# A nanobody against a Vibrio anti-anti-sigma factor

A methionine sits on a helix of this Vibrio anti-anti-sigma factor, its flexible, oily side chain set among glutamates, aspartates and arginines. The site around it spans helices, strands and loops. The binder is a nanobody, and each mutant is compared with the baseline, the best design up to that point. All structures and binding outcomes here are computed predictions, and none comes from an assay.

Target sequence: MFTLNESLDISNVVDCKVQYQEWLQQATPLVIDATHVSRVDAAGIQLLVSFVESARLAERDIRLENISEALQEGIDVLGLERWFMESQDATRKT

Starting nanobody: QVQLVESGGGSVQAGGSLRLSCAASGYTSSIYAMAWFRQAPGKGDERVAVISLKSGVTNYADSVKGRFTISQDNAKNTVYLQMNSLKPEDTALYYCASARRLVTTSNYENWGQGTQVTVSS

Residues are numbered sequentially along each chain, not by an antibody scheme, and every change is made in the nanobody. At the start, its CDR1 loop meets target Q72, D76 and E81 through Y32. CDR2 lies over the methionine, M85, and its neighbours. CDR3 sets L102 against target I67, I75, F84 and M85, while the framework reaches target A90 and R92.

## 1. S55R/N59Y

The two CDR2 changes S55R/N59Y are predicted to improve binding. Serine 55 offers target E81 a hydrogen bond, whereas arginine forms a salt bridge with it and also bonds to the backbone of D76. Tyrosine 59 gives up asparagine's bond to the M85 backbone, but still lies against target M85 and E86 and extends to hydrogen-bond with D89. Nanobody Y32 loses its contact with E81. Both longer side chains plausibly suit this acidic surface, and the mutant becomes the baseline.

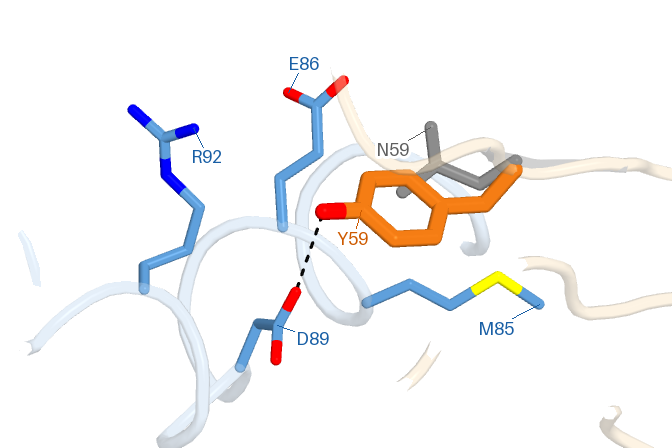
N59Y near target M85, E86, D89 and R92, with the old binder laid onto the new pose; in close-ups the old side chain is gray, the new one orange and target residues blue. Only one of the repeated predictions is pictured each time, with dashes for its possible hydrogen bonds; the text follows the consensus of the predictions, so the two can differ.

## 2. Y32A/R101Y

Y32A/R101Y ranks far lower, and the prediction finds no reliable placement for it. In the baseline, Y32 of CDR1 hydrogen-bonds to target Q72 and D76, while R101 of CDR3 bonds to the I67 backbone and lies along E69. Alanine cannot span the first gap, and tyrosine removes a positive charge beside a glutamate. Either loss could be responsible.

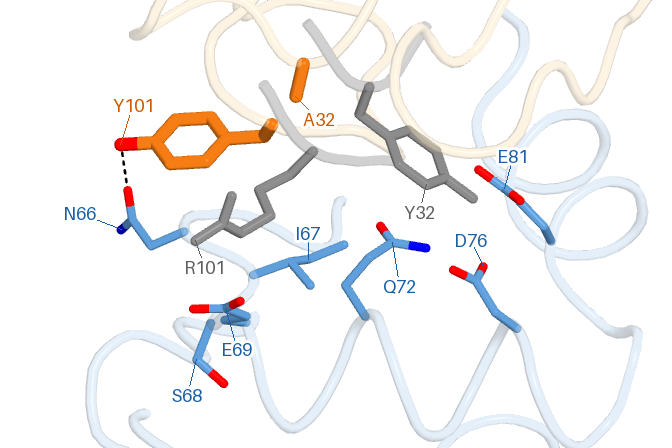
R101Y and Y32A with target I67, E69, Q72, D76 and E81.

## 3. Y59R/L102I

Y59R/L102I is expected to hurt greatly, leaving the binding mode uncertain. Baseline L102 rests among target I75, E81, F84 and M85, with its backbone bonded to Q72. Isoleucine is equally hydrophobic but branches nearer the backbone, which may spoil that fit. Arginine 59 could in principle pair with target D89, yet it sacrifices the ring that covers M85.

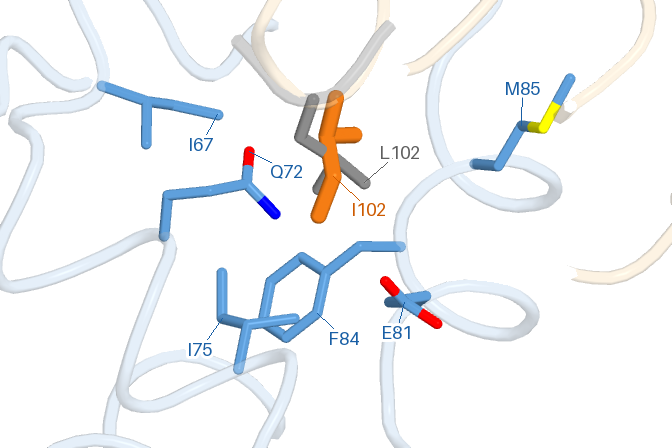
L102I with target I67, Q72, I75, E81, F84 and M85.

## 4. T58N/L102K

T58N/L102K comes out far behind in the prediction, with no dependable docking. T58 in CDR2 bonds to target R82 through its backbone, something asparagine could also do. Lysine 102 is the likelier culprit on chemical grounds, since it brings a charge to the largely nonpolar patch of target I75, F84 and M85.

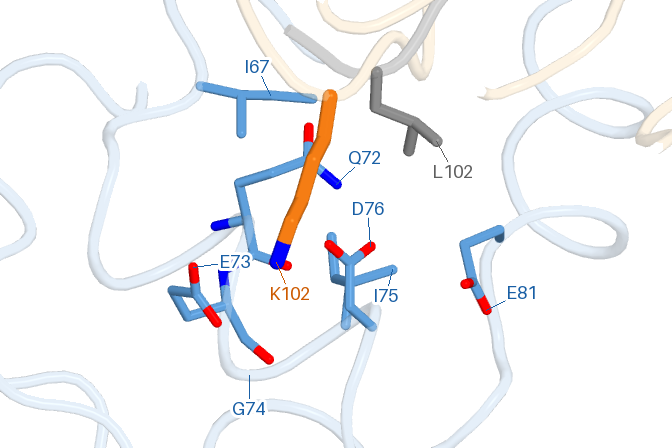
L102K, laid onto the earlier design's pose, with target Q72, I75, D76 and E81.

## 5. Y32L/V50T

Y32L/V50T is predicted to impair binding severely, and its position on the target is unresolved. Leucine lacks the hydroxyl with which Y32 bonds to target Q72 and D76. Threonine keeps the shape of V50 in CDR2 but puts a hydroxyl where valine meets target M85. Each may mismatch the polarity of its surroundings.

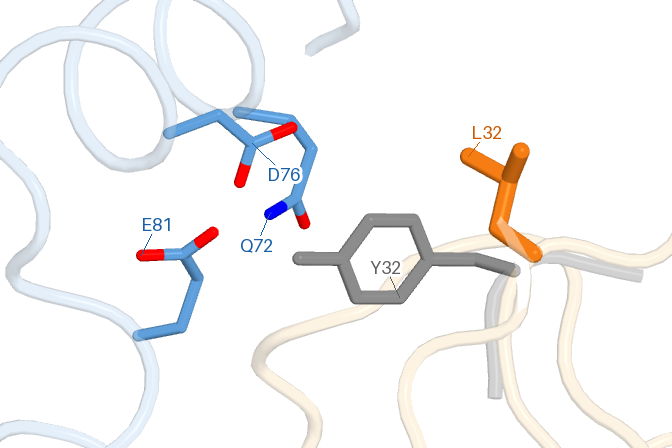
Y32L with target Q72, D76 and E81.

## 6. S52F/T58G

S52F/T58G ranks about level with the baseline and is not retained. Serine 52 in CDR2 only grazes target M85, whereas phenylalanine lies against both E81 and M85. Glycine 58 preserves the backbone bond to target R82. The new contact may be offset elsewhere, as nanobody R47 loses a bond to the M85 backbone, V57 leaves E81 and L102 leaves I75.

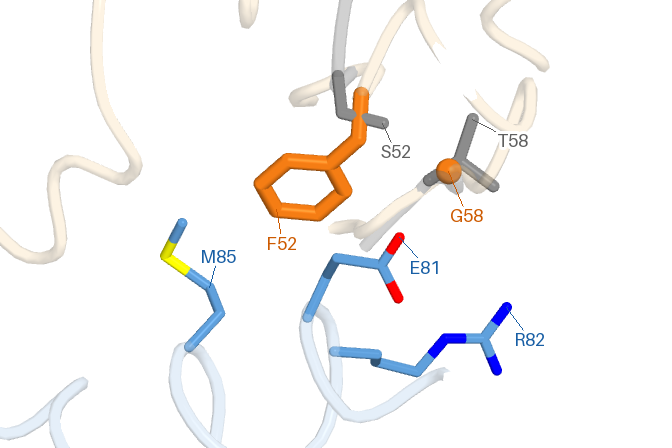
S52F and T58G with target E81, R82 and M85.

## 7. R55Y/L102R

With R55Y/L102R, the design ranks much lower and has no trustworthy modelled complex. Tyrosine 55 cannot reproduce the salt bridge to target E81, and arginine 102 brings a bulky cation to the patch around target I75 and F84. The positive charge seems to have moved from a place that suits it to one that does not.

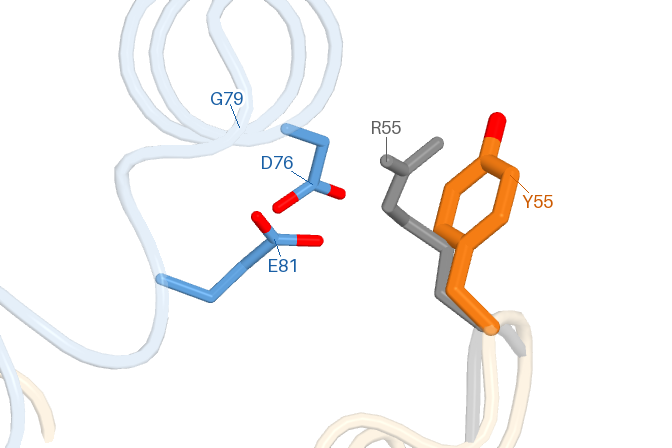
R55Y, laid onto the earlier design's pose, with target D76, G79 and E81.

## 8. R55S/N107L

R55S/N107L is expected to hurt binding. Serine 55 again hydrogen-bonds to target E81, joined by nanobody Y32 and S52, but the salt bridge and the contacts with D76 disappear. In CDR3, N107 has no lasting contact, and leucine merely brushes target N66. The result suggests that neutral hydrogen bonds to E81 do not make up for the arginine.

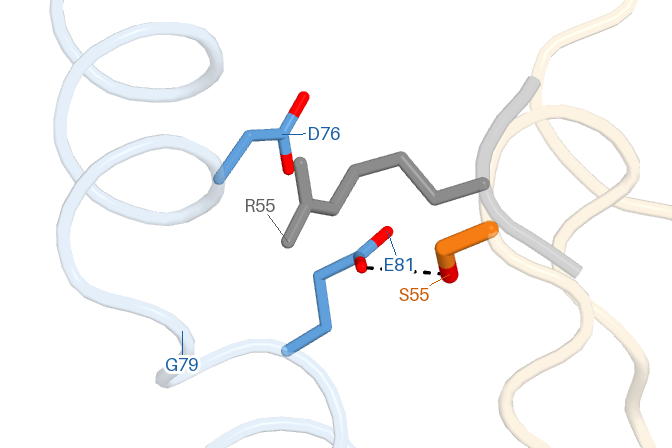
R55S with target D76, G79 and E81.

## 9. R101K/S106G

R101K/S106G comes out behind in the prediction. Lysine 101 keeps the charge and the bond to the backbone of target I67, but loses arginine's contact with E69 and Q72, perhaps because it lacks the broad guanidinium group. Glycine 106, also in CDR3, gives up only a faint contact with target E65, though it may loosen the loop.

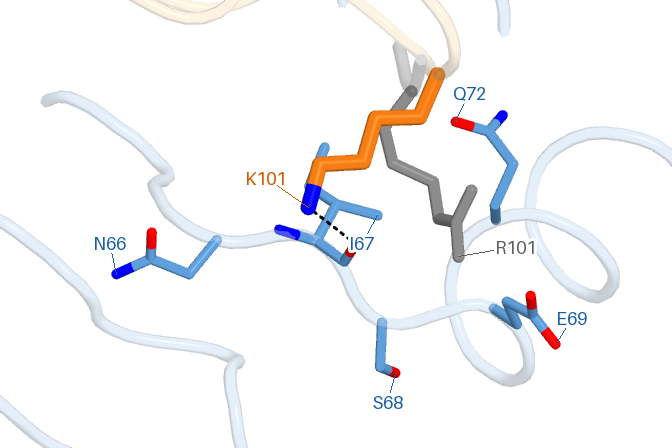
R101K with target N66, I67, S68, E69 and Q72.

## 10. R55Y/L102W

R55Y/L102W is predicted to impair binding sharply, and no clear pose emerges. Tryptophan is hydrophobic but may be too large for the space leucine occupies beside target I75, F84 and M85. The E81 salt bridge is also removed, so size cannot be singled out as the cause.

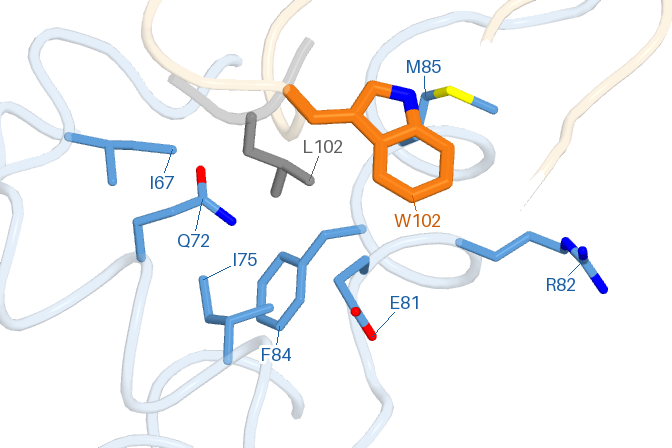
L102W with target I67, Q72, I75, E81, F84 and M85.

## 11. Y32K/S106Y

Y32K/S106Y ranks far lower, without a convincing placement. Lysine 32 might complement target D76, but it replaces a rigid ring that lies against both Q72 and D76. Tyrosine 106 adds bulk where serine scarcely reaches target E65. Without a reliable structure, their effects cannot be separated.

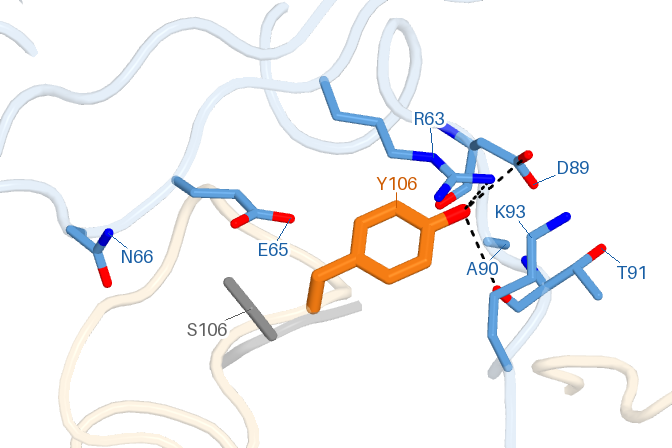
S106Y with target R63, E65, N66, D89, A90 and T91.

## 12. Y32R/S106G

Y32R/S106G is expected to hurt, and its pose is also in doubt. Arginine can donate hydrogen bonds, but its length and flexibility may keep it from meeting target Q72 and D76 as tyrosine does. Glycine again removes only the marginal contact with target E65.

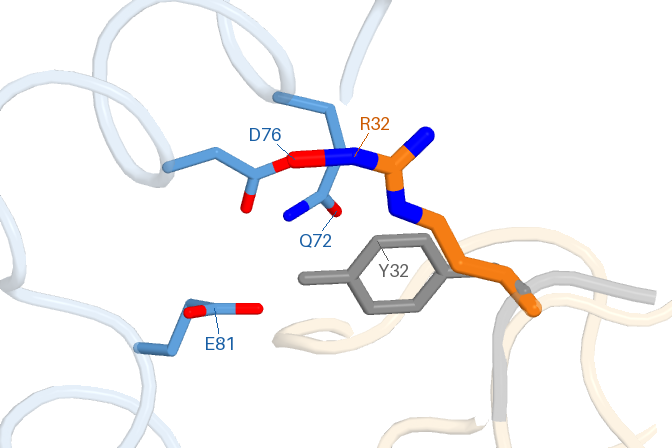
Y32R with target Q72, D76 and E81.

## 13. Y32R/L102F

Y32R/L102F leaves predicted binding roughly unchanged, and the baseline stays. The nanobody shifts, and arginine 32 finds no steady partner. Phenylalanine 102 keeps the backbone bond to target Q72 and contact with E81 and M85, but not with I75 or F84. Nanobody V103 now meets I67 and bonds to Q72 through its backbone. This rearrangement may compensate for the missing tyrosine, so neither Y32 nor L102 appears strictly indispensable.

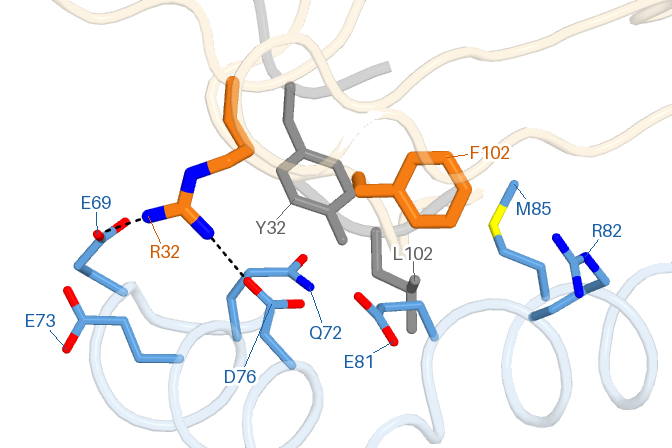
L102F and Y32R with target E69, Q72, D76, E81 and M85.

## 14. A33V/S106G

A33V/S106G comes out ahead in the prediction and becomes the baseline. Valine 33 in CDR1 just reaches target M85, where alanine makes no steady contact, and glycine 106 drops the faint contact with E65. Meanwhile nanobody R55 stops lying against D76, and R101 against I67 and Q72. The contacts do not readily explain the gain, though valine may help fill space beside the methionine.

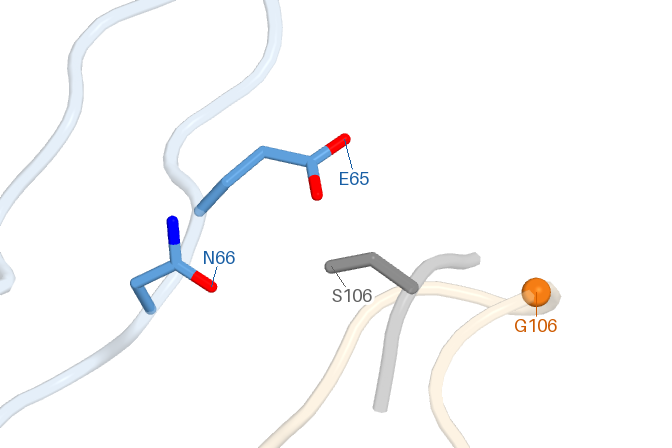
S106G with target E65 and N66.

## 15. Y32M/R55K

Y32M/R55K is predicted to impair binding greatly, with no settled binding mode. Methionine cannot replace the hydrogen bonds from Y32 to target Q72 and D76. Lysine 55 retains the charge facing target E81, but not arginine's reach or flat bonding group. Keeping that charge is not enough in this pair.

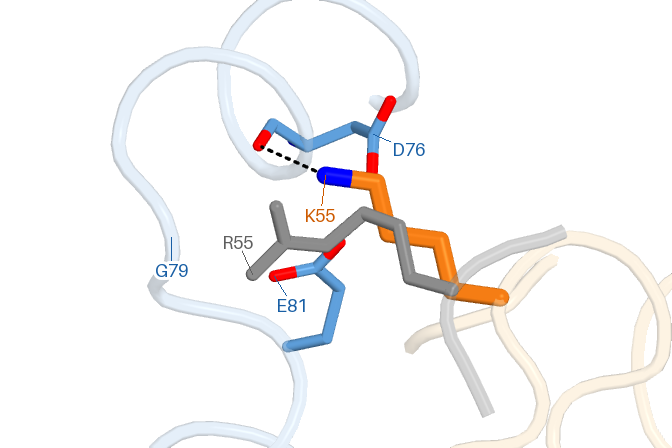
R55K with target D76, G79 and E81.

## 16. V57Q/Y59L

V57Q/Y59L ranks much lower, in a shifted pose. V57 in CDR2 lies against target E81 and R82, whereas glutamine only skims E81 and M85. Leucine 59 still covers target M85 and E86 but cannot hydrogen-bond to D89. New bonds from nanobody Y32 and S52 to E81 apparently fail to repay these losses.

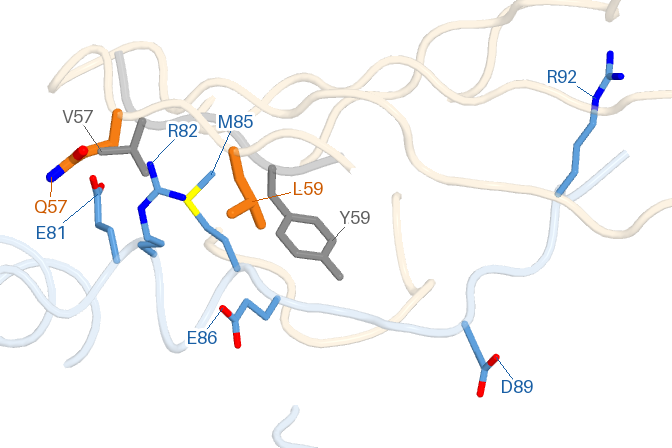
Y59L and V57Q with target E81, R82, M85, E86 and D89.

## 17. V33I/T58S

V33I/T58S is expected to hurt badly, and the model cannot place it with confidence. Isoleucine adds a carbon near target M85 and might crowd it. Serine should still allow the backbone bond to target R82, which survives even with glycine at 58. The known contacts do not account for so large an effect.

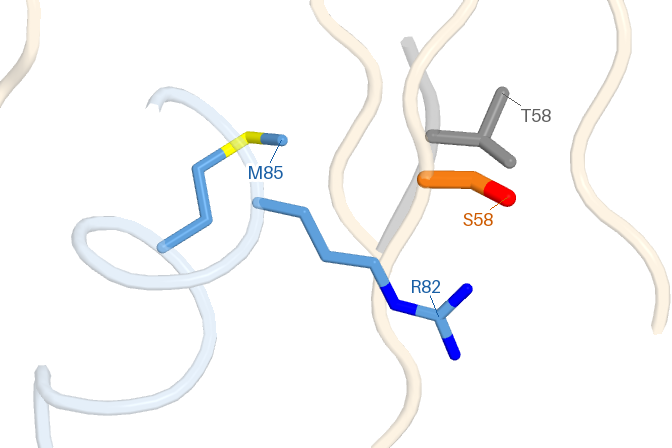
T58S with target R82 and M85.

## 18. Y59N/R100K

Y59N/R100K comes out behind in the prediction. Asparagine 59 retains contact with target M85 but loses E86 and D89, while neither arginine nor lysine at CDR3 position 100 steadily engages the target. The pose shifts, bringing the framework against target A90 and R92 and drawing L102 away from F84. The shorter side chain at 59 is the likelier cause.

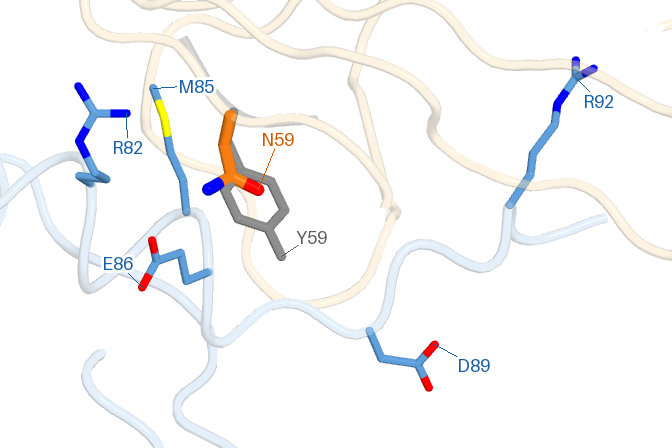
Y59N with target R82, M85, E86, D89 and R92.

## 19. S52T/G106W

S52T/G106W is predicted to improve binding and is carried forward. Threonine 52 lies against target E81, where serine only grazed M85. Tryptophan 106 turns an unengaged position into a contact with target R92, a pairing that could allow a cation–π interaction. Salt bridges appear from nanobody R47 to D89 and from K54 to D76, and T105 bonds to the Q88 backbone. Y59 no longer lies against D89, though it keeps its hydrogen bond. The gain belongs to the pair.

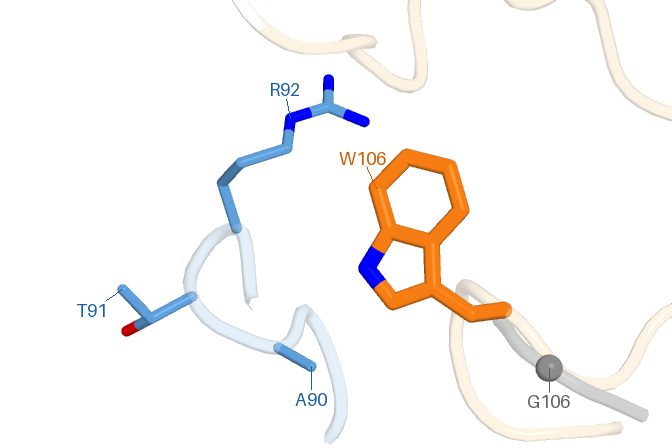
G106W with target A90, T91 and R92.

## What the target wants from a binder

The best design carries A33V/S52T/S55R/N59Y/S106W. It ranks far higher than the starting nanobody, and its interface is predicted with confidence.

Final nanobody: QVQLVESGGGSVQAGGSLRLSCAASGYTSSIYVMAWFRQAPGKGDERVAVITLKRGVTYYADSVKGRFTISQDNAKNTVYLQMNSLKPEDTALYYCASARRLVTTWNYENWGQGTQVTVSS

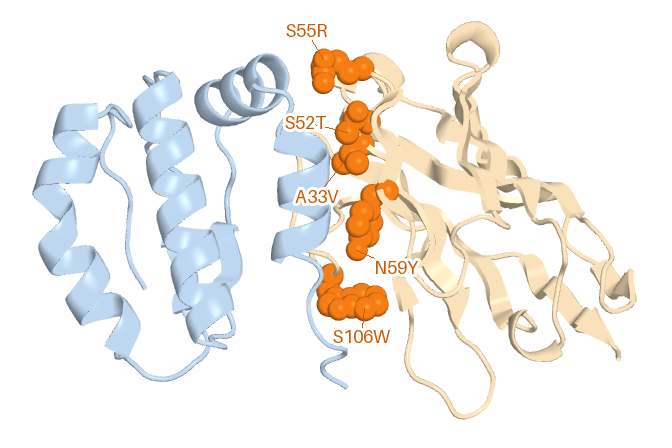
The final complex, with the target pale blue, the binder pale orange and side chains that differ from the start shown as orange spheres.

The predictions favor nonpolar contact at the centre of the site. Nanobody V50 and Y59 cover target M85, V57 lies against E81 and R82, and L102 meets I75 and F84 while its backbone bonds to Q72. Around this centre they favor positive charges facing the target's acids: R55 with E81, K54 with D76, R47 with D89 and R101 beside E69. Tyrosines at 32 and 59 combine a broad ring with hydrogen bonding, to target Q72 and D76 and to D89 respectively. Threonine 52 and tryptophan 106 together add contact with target E81 and R92.

The predictions argue against charge at 102, against shortening the arginines at 55 and 101, and against replacing either tyrosine without compensating contacts. Even conservative swaps, such as isoleucine at 33 or 102, occur in mutants that rank far lower. Because every mutant pairs two changes, these preferences for individual positions remain inferences.